Client: The target is a DUF4325 domain-containing protein from a Chloroflexota bacterium.

Target sequence: MDIALQAEPLYKDGSRSAGAQFAARLMAYLSESPDNRVVIDFSGVRTLGTGFADEAFGRLFLRLGAATFLSQLTFSNATRTVAASIDRAITMRVDSGASPEQFNNKVDS

Starting antibody Fv: VH: QVQLVQSGAEVKKPGSSVKVSCKASGYDIIIFIINWVRQAPGQGLEWIGQINAFSGKTNYNAKFQGRVTITVDKSTTTAYMELSSLRSEDTAVYFCAGYLGIQPRNFSPYWGQGTTVTVSS VL: DIQMTQSPSSLSASVGDRVTITCKASQDVSYYLAWYQQKPGKAPKFLIYYIDILRWGVPDRFSGSGSGTDFTLTISSLQPEDFATYFCQQVNSYPFTFGQGTKLEIK

Backbone model:
Amino acid sequence: MDIALQAEPLYKDGSRSAGAQFAARLMAYLSESPDNRVVIDFSGVRTLGTGFADEAFGRLFLRLGAATFLSQLTFSNATRTVAASIDRAITMRVDSGASPEQFNNKVDS
Amino acid sequence: QVQLVQSGAEVKKPGSSVKVSCKASGYDIIIFIINWVRQAPGQGLEWIGQINAFSGKTNYNAKFQGRVTITVDKSTTTAYMELSSLRSEDTAVYFCAGYLGIQPRNFSPYWGQGTTVTVSS
Amino acid sequence: DIQMTQSPSSLSASVGDRVTITCKASQDVSYYLAWYQQKPGKAPKFLIYYIDILRWGVPDRFSGSGSGTDFTLTISSLQPEDFATYFCQQVNSYPFTFGQGTKLEIK
């Protein structure tokens, strides 16, 4: 599955809620099979909103699990600013030690 | 939380080998690129090499090529750096440093506490 | 190998001072430049990557600038906890070389 993020309606929305919906779509697809792969192309993406990046990538990292995230999800053509935004989103979740259960009650129910 | 914890200090004789361990906890080692960096007393930092724990691919500083071996034991989530044919100039603090392999370059936000290796006769 | 040369090698300053440390690369390293802080007996602490992007949790009195071969770390108002040695590192090309360090001491 290839995703041109600049064209994605949920990215264009850019809200935290849109980030959560984007993550849910990725989670559903990536969890179906270890052979499923997603490539997200960041061409033309200048910025990521903090809430969108947190939900789409930070929380996704915790929910999906690091091994699945790193082996099945690929980012391409990210600028240094966008790459740092993704890194910050994931690092904040990793460094806080928070589980999806602690931060996302919907996931746990 | 990600923690890199290294083995304890070592005193070695010239000509021997040292093997320093670096354990990742909180996450599977497979997700890391692990770099090894040393610092001689009162001196700067020197990059020794790295391993991509997922692929097993290594890159070594040519200065250490032939004397250094970097490995990962995935079952114990532990990375190792072995330096052979030790000389007094190898006396240093040895650090492991790494990142989650999601970053596009080899920046090192996570550091172990360091392992002092003293080479003396 | 890409040589990284820092200036000055040491610097004395007072709390509240503005401090500037430079790093020069022998070849273009693009954006692949980081800054680290190291206190005696401790591991380096990651401060800045991609020249000017602060690591999460780093105080905004730290800033980076530059491009290509010439880079600068600035501390806008020095605090007691900032007395340390500072290193730059390039990660553009193997081997990933560090600057020799700049020791920032209390005046």

Consultant: All structures and binding effects discussed here are computed predictions, not measurements.

Client: Number each chain sequentially, with H: and L: for the antibody and no prefix for the target. Does H:I102Y + L:Y50Q + L:D52Q gain affinity? H:I102 touches F69, L70 and I90, L:Y50 meets R80 and A83, and L:D52 pairs with R80.

Consultant: No, predicted affinity falls sharply. No reliable pose emerges, so contacts cannot explain the loss.

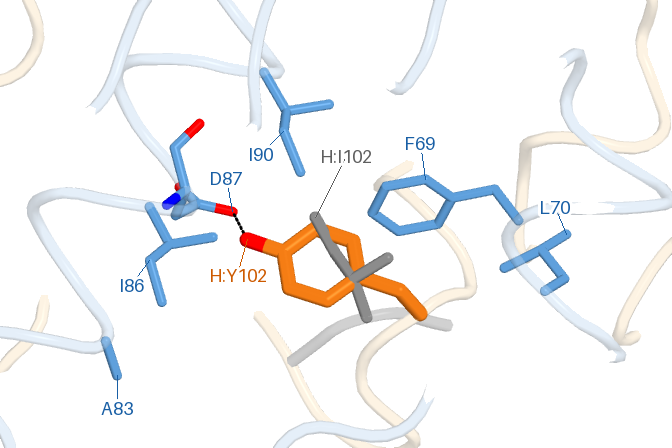
H:I102Y near F69, L70 and I90, with the old side chain gray, the new one orange and target residues blue. Each close-up shows one of several predicted models, with close polar atoms joined by dashes; the text counts only contacts that most of the models share.

Client: True or false: H:Q103F + H:N106T binds less tightly than the parent sequence. H:Q103 grazes D87, and H:N106 has no lasting contact.

Consultant: False; it is predicted to bind more tightly and becomes the parent sequence. H:F103 nestles against F75, A83 and I86, while H:T106 stays free. The ring probably fills a hydrophobic patch, though neither replacement is tested alone.

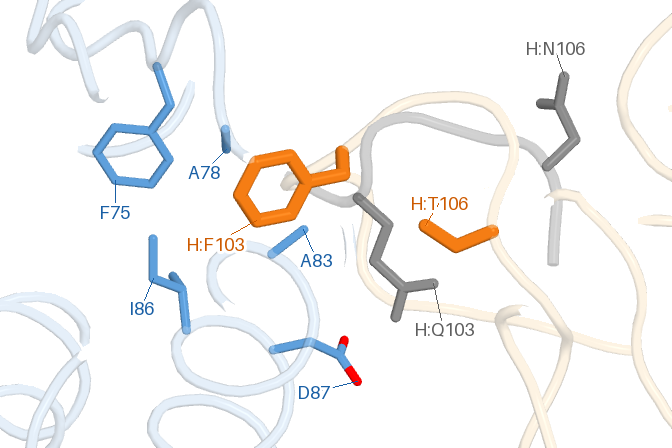
H:Q103F + H:N106T, with F75, A83, I86 and D87.

Client: How would you categorise H:I31Y + H:F103I? H:I31 touches F61 and V94, and H:F103 occupies that patch.

Consultant: Affinity-reducing, as modelled. H:Y31 meets A66, A67 and L70 instead, and H:I103 keeps A83 and I86 but misses F75. Either change could cost useful packing.

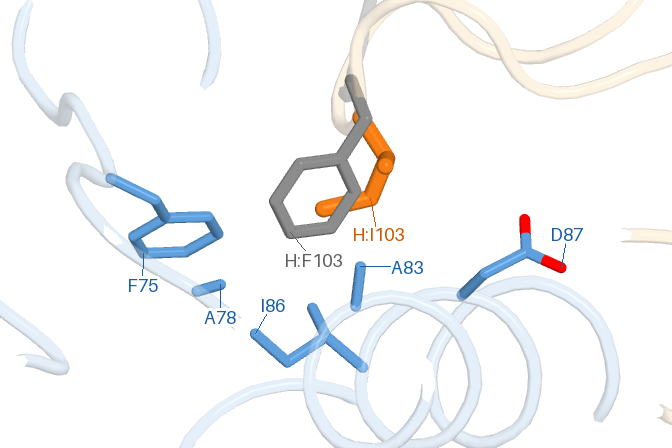
H:F103I near F75, A83 and I86.

Client: Would H:I31W + L:Y31Q + L:Y49K bind more strongly or weakly? H:I31 touches F61 and V94, L:Y31 lies against R80, and L:Y49 meets A84 and hydrogen-bonds to D87.

Consultant: More weakly, by prediction. L:Q31 keeps R80 and L:K49 forms a salt bridge with D87, but H:W31 moves to A66, A67 and L70. Like tyrosine, it may be too bulky for the isoleucine's niche.

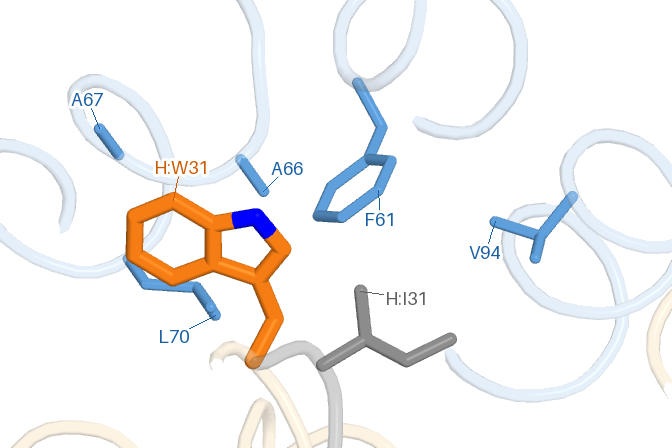
H:I31W with F61, A66, A67, L70 and V94.

Client: Does H:F103Q + H:S108G retain less affinity? H:F103 contacts F75, A83 and I86; H:S108 has no regular partner.

Consultant: Yes, it is expected to retain far less. H:Q103 hydrogen-bonds to the A83 backbone, and H:G108 stays free. That polar bond is probably poor compensation for the ring's packing.

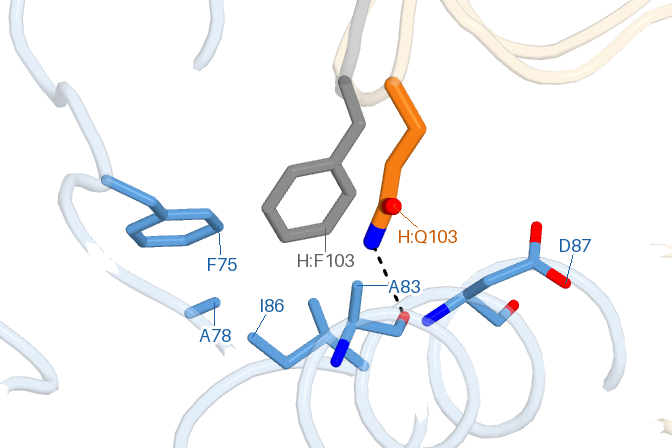
H:F103Q near F75, A83 and I86.

Client: Does H:I31T + L:Y50K + L:I53E improve affinity? H:I31 touches F61 and V94, L:Y50 meets R80 and A84, and L:I53 rests on A84.

Consultant: No, computed affinity drops steeply, with no dependable pose to inspect. Putting polar or charged groups at packing sites is a plausible cause.

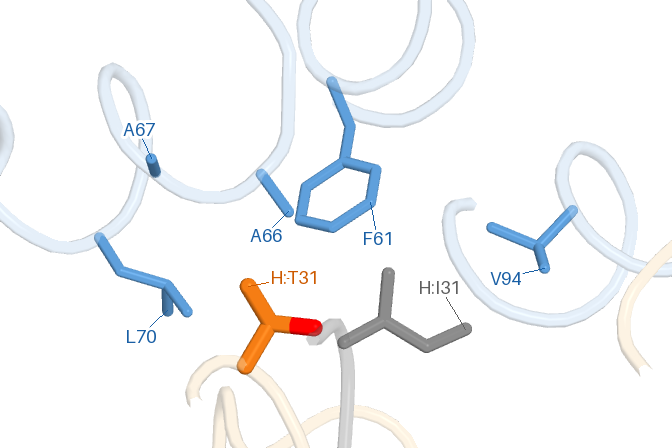
H:I31T with F61, L70 and V94.

Client: True or false: H:Y27M + H:F54T + H:Y110A loosens binding. H:Y27 touches F61 and V94, H:F54 covers A67, L70 and S71, and H:Y110 hydrogen-bonds to D95.

Consultant: True, predicted binding is much looser. The pose shifts, H:M27 keeps only F61, and H:T54 and H:A110 disengage. Together, the rings probably steady the heavy chain on the target.

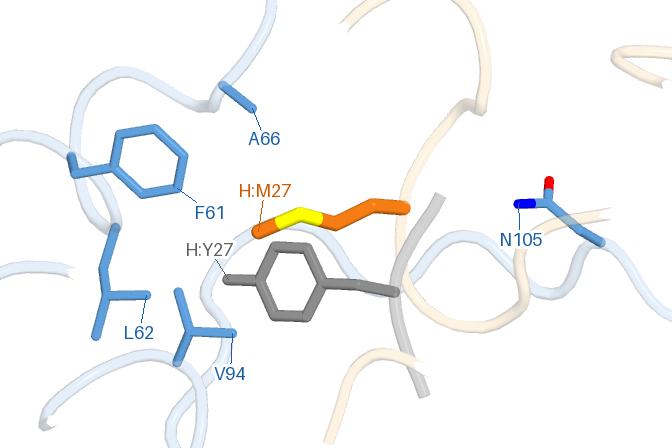
H:Y27M near F61, L62 and V94.

Client: Which category fits H:P109T? The proline has no persistent target contact.

Consultant: Affinity-enhancing in the predictions, and it is carried forward. H:T109 has no steady partner either, but L:Y49 gains packing against D87, and L:Y50 against A83. Removing proline's backbone constraint may help the interface settle.

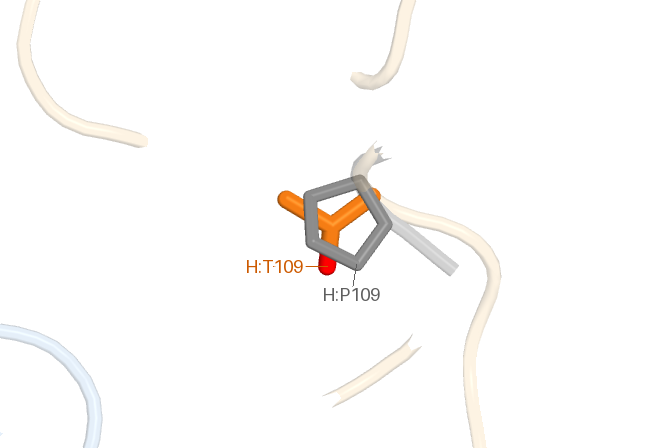
H:P109T, with no target residue close enough to draw.

Client: Stronger or weaker with H:G101V? The glycine just brushes L70.

Consultant: Weaker, as modelled. H:V101 presses against L70, and L:Y49 gains a hydrogen bond to the A84 backbone. However, D87 loses its L:Y49 packing and L:R55 salt bridge, which may outweigh those gains in this parent sequence.

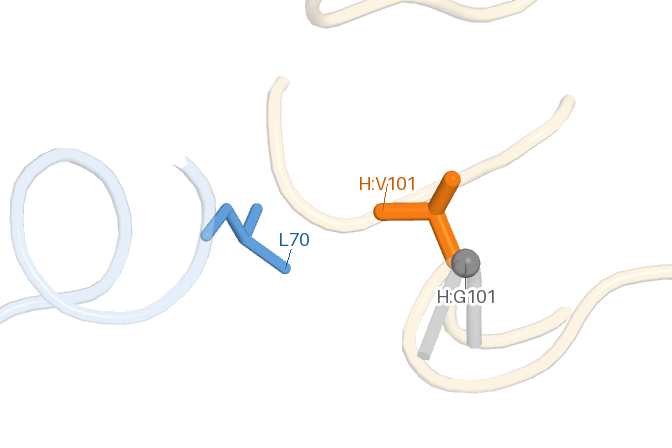
H:G101V beside L70.

Client: Does H:F32L + H:Y99G + H:S108G keep less affinity? H:Y99 skims D87, and the others lack stable contacts.

Consultant: No, it is predicted to hold more and becomes the parent sequence. None of the new residues engages the target, though H:Q1 now rests against D95. The contacts leave this gain largely unexplained.

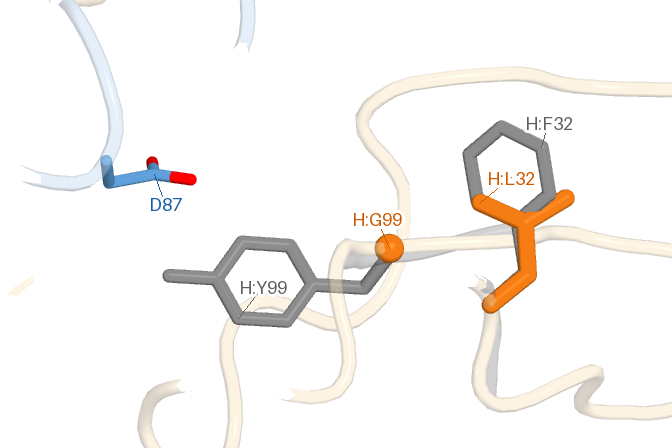
H:Y99G + H:F32L, with D87.

Client: Is H:F54Y + H:L100E + L:Y50L a gain-of-affinity variant? H:F54 covers A67, L70 and S71, H:L100 touches I90 and T91, and L:Y50 meets R80, A83 and A84.

Consultant: No, expected affinity is far lower, and the pose is uncertain. Burying a charge beside I90 could be costly, as could losing the light-chain ring.

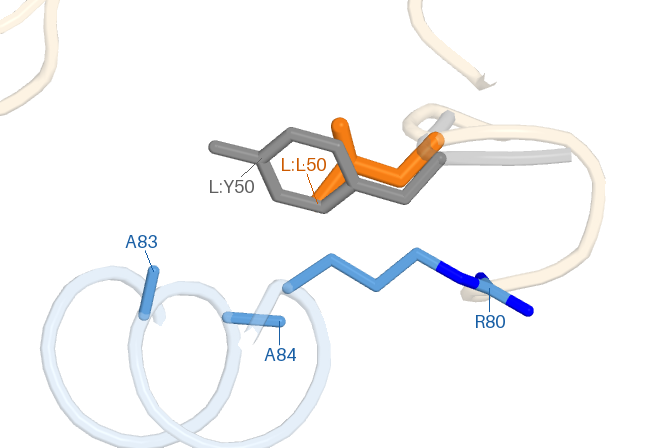
L:Y50L near R80, A83 and A84.

Client: True or false: H:L100F + L:Y31H binds less tightly. H:L100 sits against I90 and T91, and L:Y31 against R80.

Consultant: True, far less tightly by prediction. Those contacts survive and H:F100 adds V94, so the contacts do not account for the loss.

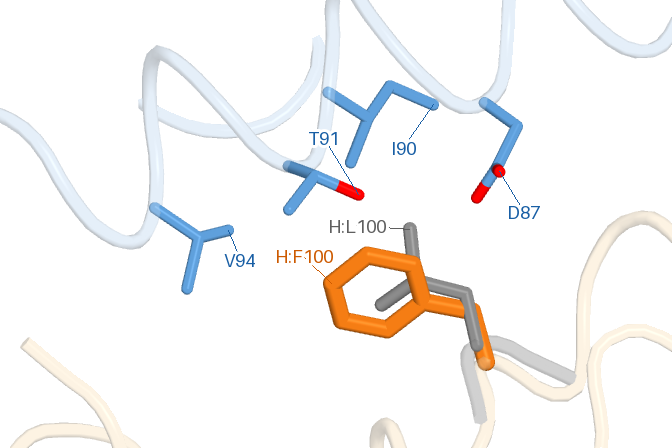
H:L100F near I90, T91 and V94.

Client: Categorise H:I33V + H:G99A + H:T109H. Only H:T109 reaches the target, grazing T91.

Consultant: About affinity-neutral, as computed, so the parent sequence stays. H:H109 hydrogen-bonds to D87 while L:R55 loses its salt bridge there, perhaps an even trade. The other replacements make no lasting contact.

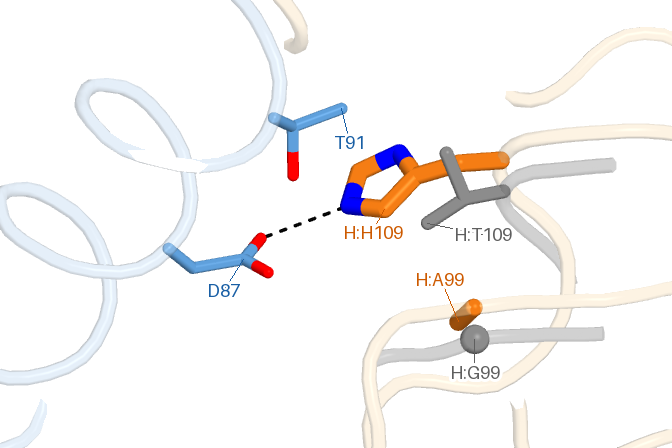
H:T109H + H:G99A, with D87 and T91.

Client: Would H:F103M + L:D52E + L:W56E be stronger or weaker? H:F103 touches F75, A78, A83 and I86, L:D52 pairs with R80, and L:W56 spans D87, R88, T91 and M92.

Consultant: Much weaker in the predictions. L:E52 keeps the salt bridge, but H:M103 trades F75 and A78 for D87, and L:E56 scarcely reaches R88. Losing broad aromatic surfaces probably contributes.

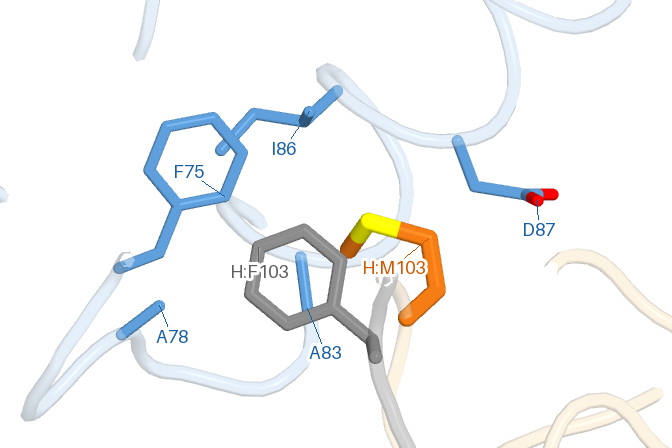
H:F103M with F75, A83, I86 and D87.

Client: Does L:I53K retain less affinity? The isoleucine rests on A84.

Consultant: Yes, modelled affinity is far lower. L:K53 keeps A84 and hydrogen-bonds to T81, but brings its positive charge close to R80. Repulsion is a likely cause, and the heavy chain's backbone bonds to D95 also disappear.

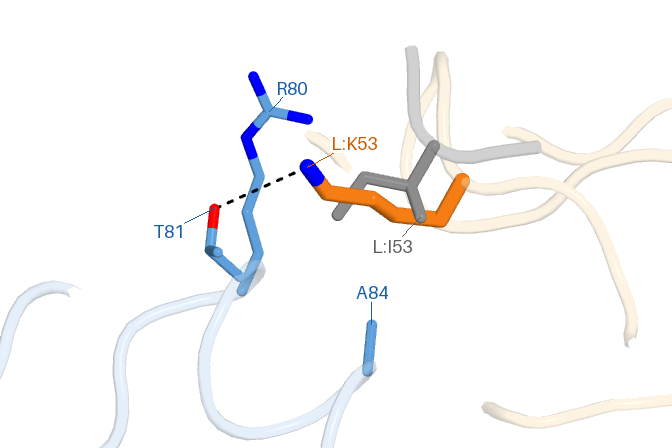
L:I53K near R80, T81 and A84.

Client: Does H:D28Q + H:I30V + L:D52E raise affinity? H:D28 has no steady partner, H:I30 touches A66 and A67, and L:D52 pairs with R80.

Consultant: No, predicted affinity falls greatly. H:Q28 reaches V94 and L:E52 keeps R80, but H:V30 only brushes A66 and L70, and H:Y27 loses F61. Looser packing may matter, though a cost from the longer acid remains possible.

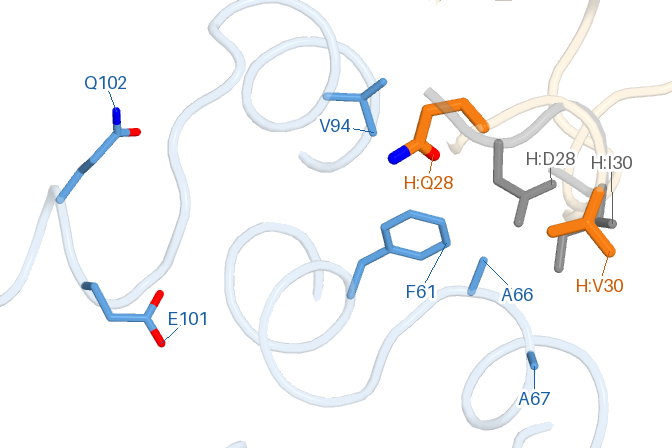
H:I30V + H:D28Q, with F61, A66, A67 and V94.

Client: True or false: H:I31L + H:F54S + L:I53E weakens binding. H:I31 touches F61 and V94, H:F54 covers A67, L70 and S71, and L:I53 meets A84.

Consultant: True, computed binding is far weaker. L:E53 keeps A84 and forms a salt bridge with R88, but the antibody shifts and both heavy-chain replacements lose contact. The lost hydrophobic packing probably outweighs the new charge pair.

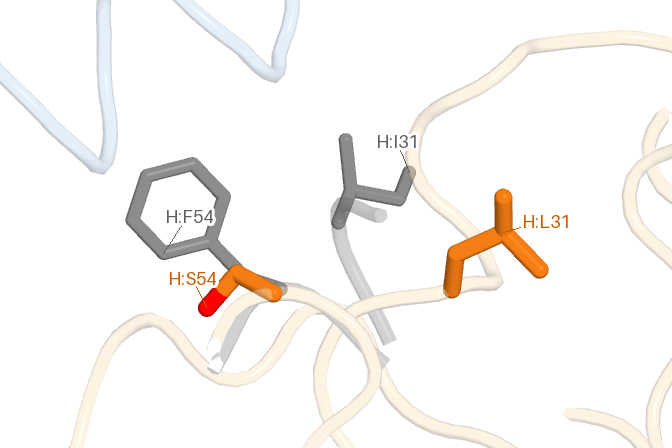
H:I31L + H:F54S, with the old binder laid onto the new pose and no target residue near enough to draw.

Client: How would you classify H:A53S + H:K57E + H:G101V? None of the old residues holds a target contact.

Consultant: Affinity-enhancing, by prediction, and it is kept. H:V101 and H:I102 gain L70, while H:S53 and H:E57 stay free. H:G101V alone lowers predicted affinity in an earlier parent sequence, so its effect may depend on context, or its companions may supply the gain.

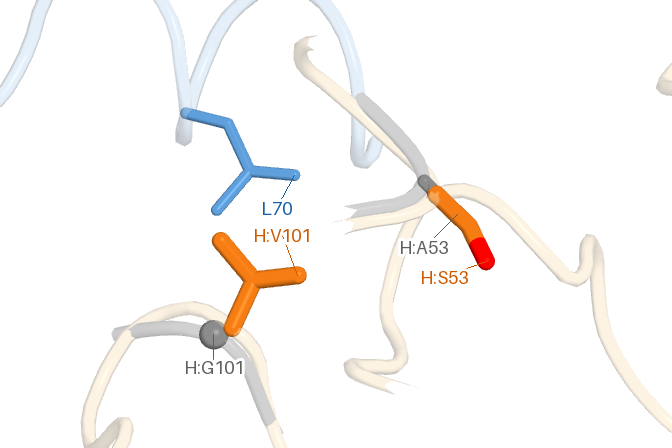
H:G101V + H:A53S, with L70.

Client: Which design is best overall?

Consultant: That last variant, predicted to bind far better than the start. It carries H:F32L + H:A53S + H:K57E + H:Y99G + H:G101V + H:Q103F + H:N106T + H:S108G + H:P109T, with the light chain unchanged.

Final sequence: VH: QVQLVQSGAEVKKPGSSVKVSCKASGYDIIILIINWVRQAPGQGLEWIGQINSFSGETNYNAKFQGRVTITVDKSTTTAYMELSSLRSEDTAVYFCAGGLVIFPRTFGTYWGQGTTVTVSS VL: DIQMTQSPSSLSASVGDRVTITCKASQDVSYYLAWYQQKPGKAPKFLIYYIDILRWGVPDRFSGSGSGTDFTLTISSLQPEDFATYFCQQVNSYPFTFGQGTKLEIK

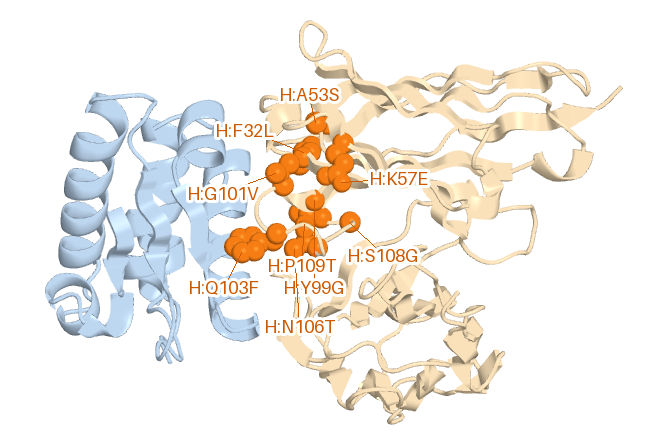
The final complex, with the target pale blue, the binder pale orange and side chains that differ from the start as orange spheres.

Client: What does this target want from a binder?

Consultant: The predictions favor hydrophobic side chains of well-matched size on the heavy chain: H:F103 against F75, A83 and I86, H:I102 against F69 and L70, H:F54 beside L70, and H:L100 on I90. H:Y27 and H:I31 cover F61 and V94, H:I30 covers A66 and A67, and H:Y110 adds a hydrogen bond to D95.

On the light chain, they favor complementary charges, L:D52 for R80 and L:R55 for D87, surrounded by aromatics at L:31, L:49, L:50 and L:56, with nonpolar L:I53 on A84.

They most clearly disfavor lysine at L:53, near R80. Combined replacements also argue, less directly, against large rings at H:31 or H:100, and against trading hydrophobic packing for a new hydrogen bond or salt bridge.